User: An arginine stands out among the tyrosine-rich helices of this site on a kinesin light chain from Rotaria. Here are the target and a 64-residue minibinder.

Target: MGEYSKALEYYEKSLKIREISLPPTHPDLATSYNNIGLVYKNKGEYSKALEYYEKDLKITKKALPSNDPDLAVSYNNIGGVYYNMGEYSKALDY

Starting binder: SLERERLEKELEELLDGLKDAIDLYGEEIAKVKDKKEKPELVIFYGKDLDKRRNKINEVFTKLN

Modelled complex:
């Protein structure tokens, strides 16, 4: 339990280092958002997980072609969270 | 269980390593006068931080 909070603290610090030097649309920021989203998902905080996964999707959607596997991963991450929440109709849309 | 205890020890070690890397890279980046004109340093350190975070998330998945 304390490890999730420690991981989030460190992941957010590492994100801040990137934000200082990179534009907000840089794909490396999407990787940071994805990592943070996964911690929140494993912690069971699904609303926070969606918040970060949607930040990831916003960047990858603009940066990648529609058939890129990394874009599909971004959609599957969001669908997986909805599935865990019992929101099956929304999960299928992604 | 012994497996869960092993994973939790591994997680603590990985988190300590991540913290040390963040501190080191933050100090090196602070030496750069214009951080937006030298993004290759941030990109290089970011690849290492990505690797560390990926390993940590793998352990979290195993614990769930």
């Amino acid at each position: 339990m304390g490890e999730y909070s420690k991981a989030l603290e460190y992941y957010e610090k590492s994100l801040k280092i990137r934000e200082i030097s990179l534009p907000p649309t840089h794909p490396d920021l999407a990787t940071s958002y994805n990592n943070i989203g996964l911690v929140y998902k494993n912690k069971g905080e699904y609303s926070k997980a969606l918040e970060y996964y949607e930040k990831d999707l916003k960047i990858t959607k603009k940066a990648l072609p529609s058939n890129d596997p990394d874009l599909a991963v971004s959609y599957n991450n969001i669908g997986g969270v909805y599935y865990n929440m019992g929101e099956y109709s929304k999960a299928l849309d992604y | 269980s012994l497996e869960r205890e092993r994973l939790e020890k591994e997680l603590e070690e990985l988190l300590d390593g991540l913290k040390d890397a963040i501190d080191l890279y933050g100090e090196e980046i602070a030496k750069v006068k214009d951080k937006k004109e030298k993004p290759e340093l941030v990109i290089f350190y970011g690849k290492d931080l990505d690797k560390r975070r990926n390993k940590i998330n793998e352990v979290f998945t195993k614990l769930n």

How do they meet?

Advisor: Two binder helices lie across the site. The first covers target Tyr10, while the second runs past target Arg18 and Tyr11 toward Asn42. All structures and effects of substitutions here are inferred from computer prediction, not measured.

User: Summarise what binder Arg53→Glu does to binding.

Advisor: Greatly enhanced binding is predicted. Arg53, in the second helix, sits close to the like-charged target Arg18. Glutamate keeps the hydrogen bonds to target Tyr11, Ser14 and Asn35, and the gain probably comes from removing that repulsion. This design becomes the parent, the basis for further substitutions.

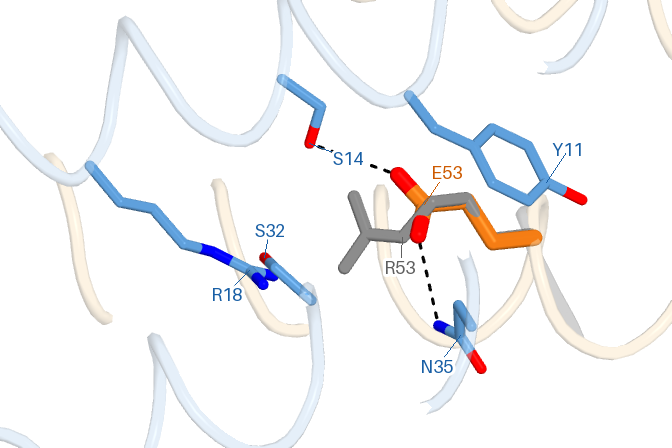
Arg53→Glu near target Tyr11, Ser14, Arg18 and Asn35, with the old side chain gray, the new one orange and target residues blue. These views use one predicted model apiece and draw its polar contacts as dashes; the text follows the consensus of the predictions, so the two can differ.

User: What would you expect from Ile22→Tyr + Asn57→Phe?

Advisor: Much weaker binding is expected. In the parent, Ile22 rests on target Tyr10 and Lys13, and Asn57 hydrogen-bonds to target Tyr11 and the Asn35 backbone. Phenylalanine cannot make those bonds, and either ring may crowd the interface, but no reliable pose emerges to show which matters.

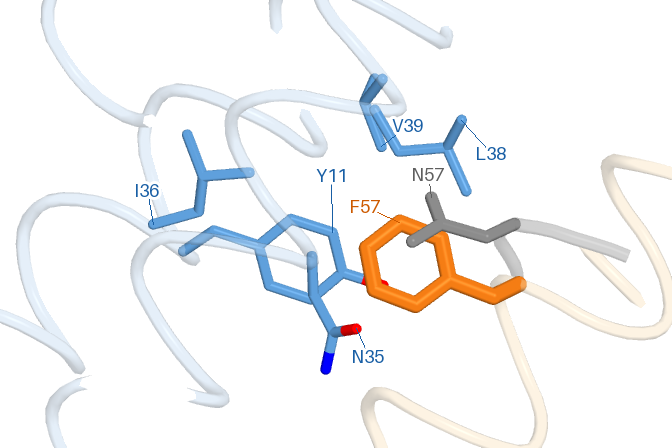
Asn57→Phe near target Tyr11, Asn35, Leu38 and Val39.

User: Is Lys47→Glu predicted to strengthen, weaken or preserve binding?

Advisor: Weaken it, by this estimate. Lys47, in the second helix, only grazes target Arg18, and glutamate finds no lasting partner. The contacts offer no clear explanation.

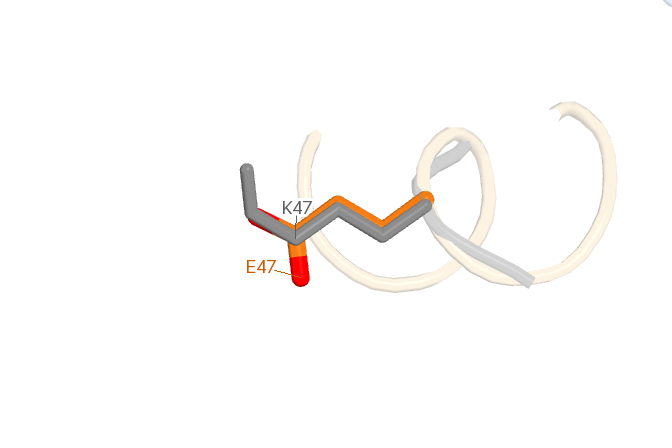
Lys47→Glu, with no target residue near enough to draw.

User: Is Leu15→Gly worth pursuing?

Advisor: No, it is predicted to bind far worse, with no dependable pose. Leu15 reaches from the first helix to target Glu3, Lys6, Ala7 and Tyr10. Glycine removes that nonpolar bulk and may also loosen the helix.

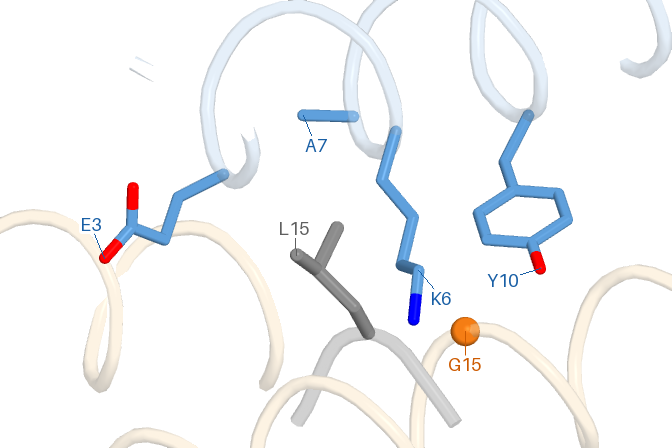
Leu15→Gly near target Glu3, Lys6, Ala7 and Tyr10.

User: Relative to the parent, would Glu53→Gln + Phe60→Trp be expected to raise or lower binding?

Advisor: Lower it sharply, most likely. Glutamine removes the negative charge near target Arg18, while tryptophan enlarges a ring already nestled against target Glu3, Tyr4, Ala7, Val39 and Asn42. The model cannot place this binder with confidence, and either substitution could be responsible.

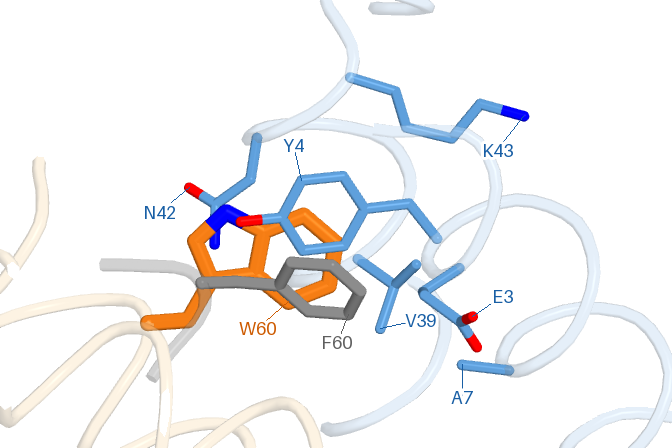
Phe60→Trp near target Glu3, Tyr4, Ala7, Val39 and Asn42.

User: What is the consequence of Ile56→Leu?

Advisor: Reduced binding, in the model. Both side chains lean on target Tyr11 from the second helix. The difference in branching may alter the fit, though the contacts do not settle it.

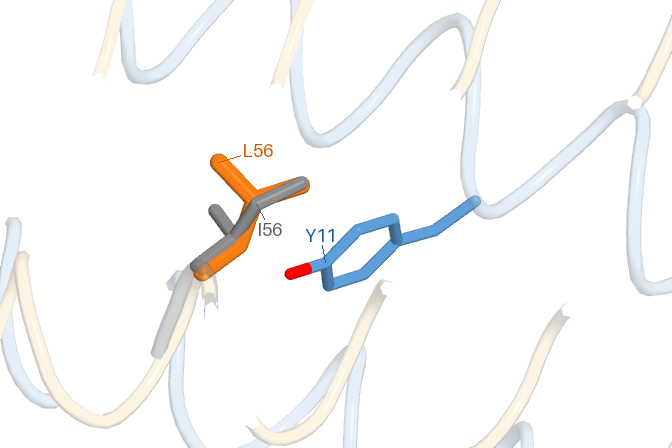
Ile56→Leu beside target Tyr11.

User: What should Ile22→Phe do, if anything?

Advisor: It is predicted to weaken binding. The ring adds target Ser14 and Ile17 to isoleucine's contacts, but binder Leu15 loses target Tyr10 and binder Glu53 loses its hydrogen bond to target Ser14. The extra bulk seems to unseat other interactions.

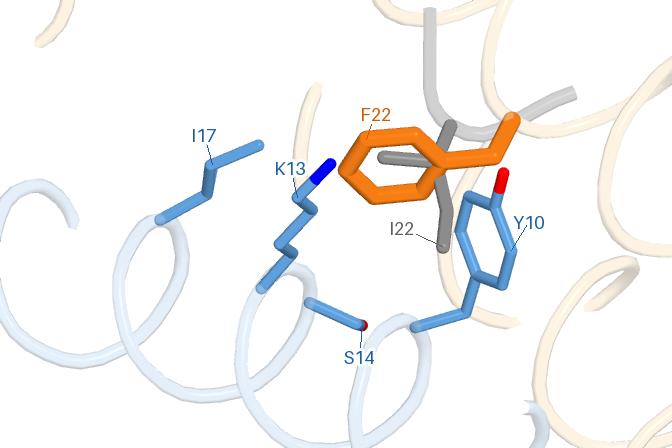
Ile22→Phe near target Tyr10, Lys13, Ser14 and Ile17.

User: What is your best estimate for Asn57→Leu + Phe60→Met?

Advisor: Much weaker binding is expected. Leucine lies against target Tyr11, Asn35, Leu38 and Val39 but gives up asparagine's hydrogen bonds. Methionine keeps only target Tyr4 of the ring's partners. Both losses plausibly contribute.

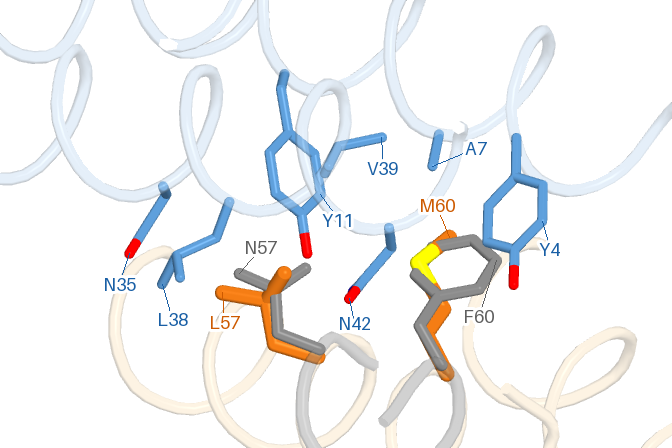
Asn57→Leu + Phe60→Met near target Tyr4, Tyr11, Asn35 and Val39.

User: Does Gly46→Thr + Asp50→Pro merit pursuing?

Advisor: No, predicted binding is worse. The parent holds target Arg18 through the Gly46 backbone and a salt bridge from Asp50, and both interactions disappear. Proline may also distort the second helix, so the cause cannot be narrowed to one substitution.

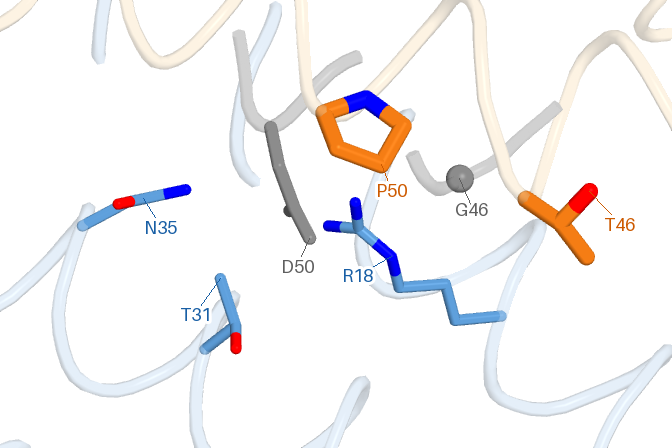
Gly46→Thr + Asp50→Pro near target Arg18, Thr31 and Asn35.

User: Is Phe60→Ile predicted to raise or lower binding?

Advisor: Lower it, most likely. Isoleucine retains target Tyr4 and Asn42 but no longer reaches Glu3, Ala7 or Val39. Being nonpolar appears insufficient here without the ring's breadth.

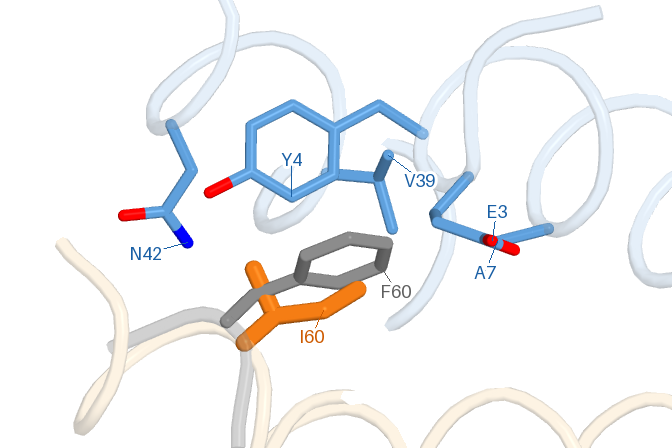
Phe60→Ile near target Glu3, Tyr4, Ala7, Val39 and Asn42.

User: Summarise the effect of Val42→Ile + Phe60→Ala.

Advisor: Greatly reduced binding is predicted. Binder Ile42 keeps target Arg18 and Leu22, trading Ser21 for Ile17. Ala60 hardly reaches the target, and binder Asn64 loses its hydrogen bonds to target Tyr4 and Asn42. The missing ring is the likelier cause, although this pair does not isolate it.

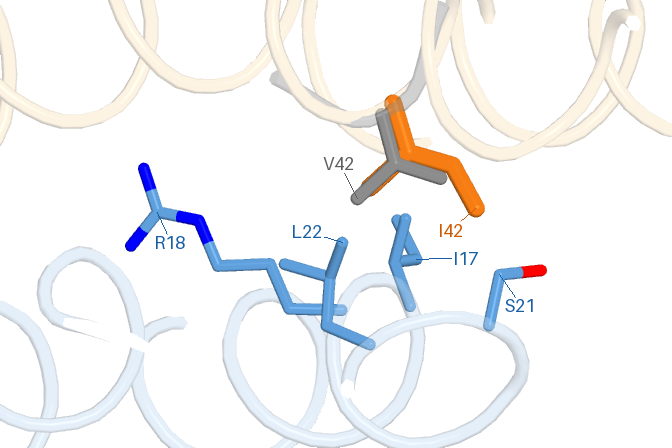
Val42→Ile near target Ile17, Arg18, Ser21 and Leu22.

User: What do you expect of Ile43→Glu + Thr61→Glu?

Advisor: Weaker binding, as modelled. Thr61 only brushes target Asn42, whereas Glu61 hydrogen-bonds to it and forms a salt bridge with target Lys41. However, Glu43 abandons isoleucine's packing against target loop residues Leu22 and His26. That loss may outweigh the new polar contacts.

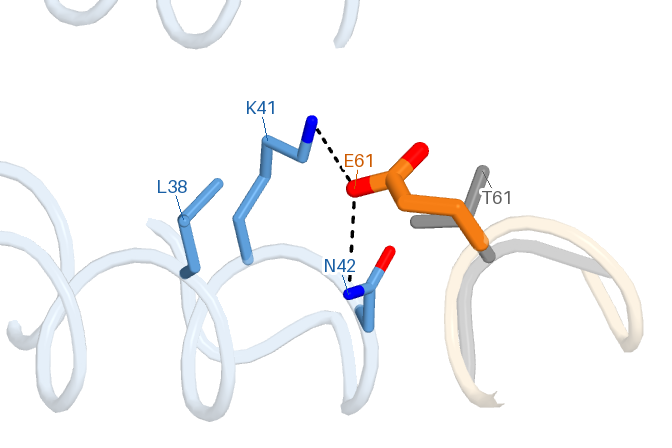
Thr61→Glu near target Leu38, Lys41 and Asn42.

User: Is Glu53→Met + Phe60→Ile expected to strengthen, weaken or preserve binding?

Advisor: Weaken it, by this estimate. Methionine stays against target Tyr11 and Asn35 but loses the hydrogen bonds to Ser14 and Asn35. Ile60 again covers less than phenylalanine. Since it is unfavorable alone, methionine's share is uncertain.

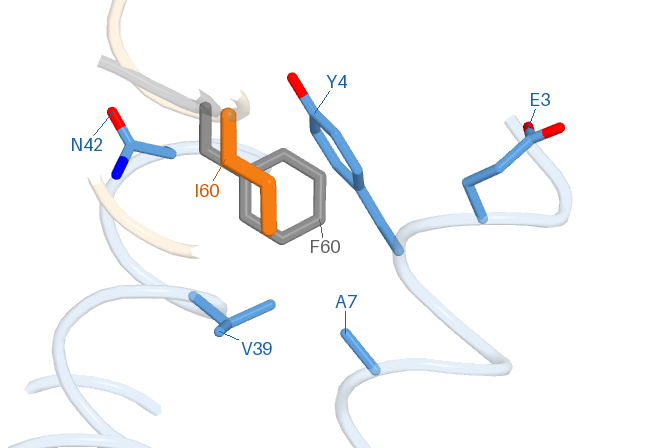
Phe60→Ile near target Glu3, Tyr4, Ala7, Val39 and Asn42.

User: Is Lys38→Arg + Pro39→Ala worth pursuing?

Advisor: Yes, it is predicted to bind better. Early in the second helix, Arg38 settles against target Ser21, which lysine only skims, while Ala39 draws back from proline's contact with that serine. Arginine's reach or alanine's preference for helices could help, but their effects are not separated. This design becomes the parent.

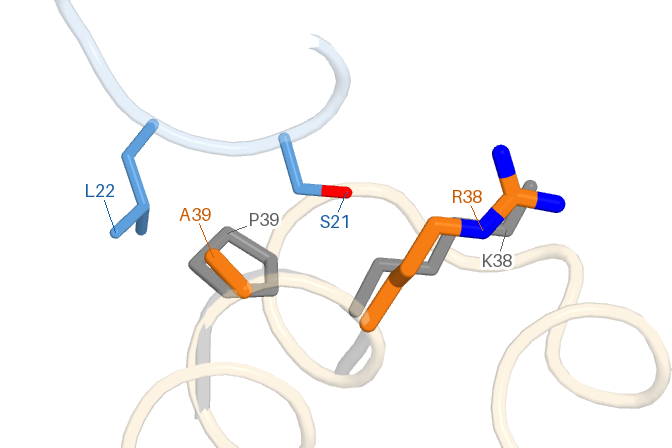
Lys38→Arg + Pro39→Ala near target Ser21 and Leu22.

User: Relative to that parent, would Lys19→Tyr + Leu49→Ile be expected to raise or lower binding?

Advisor: Neither; it would likely stay about the same. Tyrosine rests on target Tyr10 as lysine does, and position 49 remains at the fringe of target Ser14. The parent is retained.

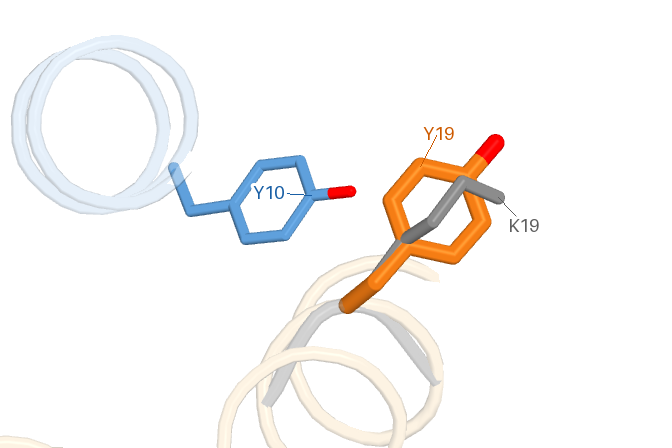
Lys19→Tyr beside target Tyr10.

User: What follows from Glu12→Lys + Leu49→Glu?

Advisor: Reduced binding, as modelled. Lys12 gains only a glancing contact with target Glu3. Glu49 hydrogen-bonds to target Ser14, but binder Glu53 loses its own bond there, and binder Asp50 sits near the like-charged target Asp28. The new acid may disrupt an existing polar network.

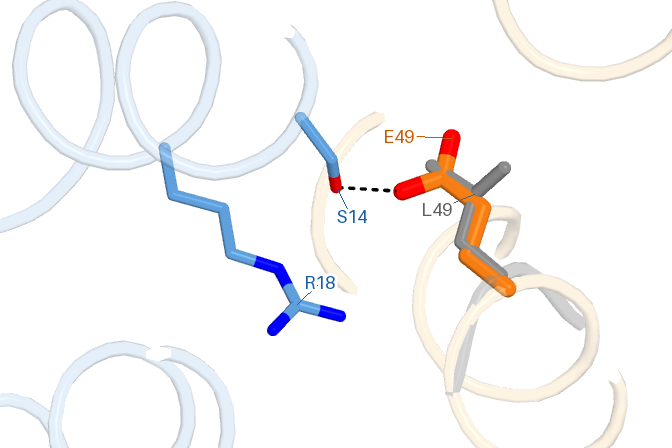
Leu49→Glu near target Ser14 and Arg18.

User: What would you expect Lys19→Tyr + Ile43→Ala to do?

Advisor: It is expected to weaken binding. Tyr19 again lies on target Tyr10, but Ala43 loses target Leu22 and His26, and binder Val42 also leaves that leucine. Since Tyr19 appears in a neutral pair, the shortened side chain at 43 is the likelier cause.

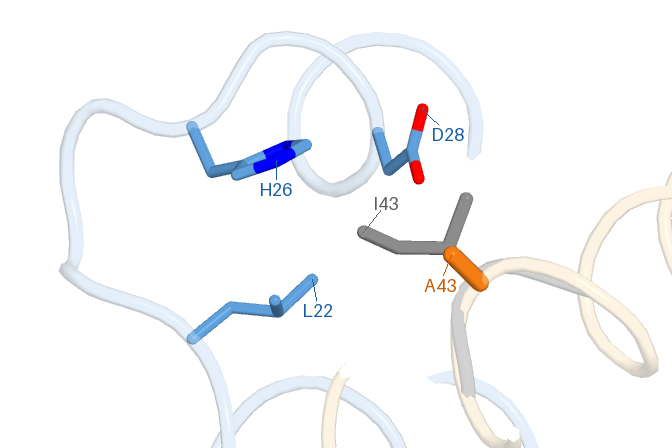
Ile43→Ala near target Leu22, His26 and Asp28.

User: Which design comes out best?

Advisor: The one carrying Arg53→Glu + Lys38→Arg + Pro39→Ala. It has a confidently modelled interface and is predicted to bind far better than the start.

Final binder: SLERERLEKELEELLDGLKDAIDLYGEEIAKVKDKKERAELVIFYGKDLDKRENKINEVFTKLN

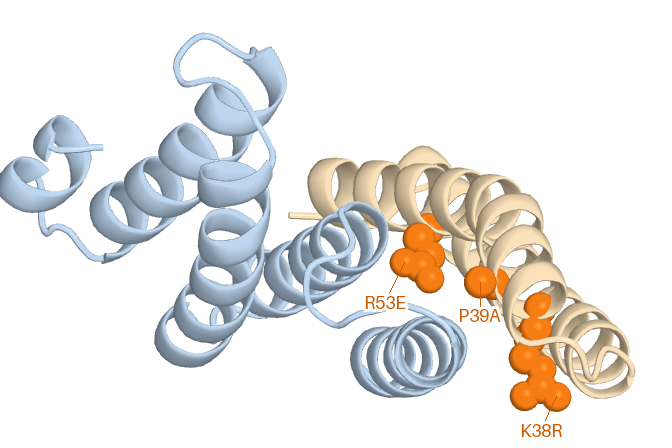
The final complex, with the target pale blue, the binder pale orange and side chains that differ from the start as orange spheres.

User: What does this target want from a binder?

Advisor: The predictions favor a polar center flanked by well-fitted nonpolar side chains. Around target Arg18, they favor binder Gly46 and Asp50, with Glu53 bonding to target Ser14 and Asn35. Binder Asn57 supplies hydrogen bonds to target Tyr11 and the Asn35 backbone, with binder Ile56 alongside.

On one flank, the predictions favor binder Leu15 and Ile22 against target Tyr10, and the Phe60 ring between target Tyr4 and Val39. On the other, they favor binder Val42 and Ile43 against the target's Leu22 loop, with binder Arg38 and Ala39 together near target Ser21.

They disfavor arginine at binder position 53, aromatic bulk at 22 and smaller side chains at 15 or 60. Designs that give up Ile43's packing or Asn57's hydrogen bonds also fare worse, though always with a second substitution. Added contacts offer little when they displace those already holding the interface.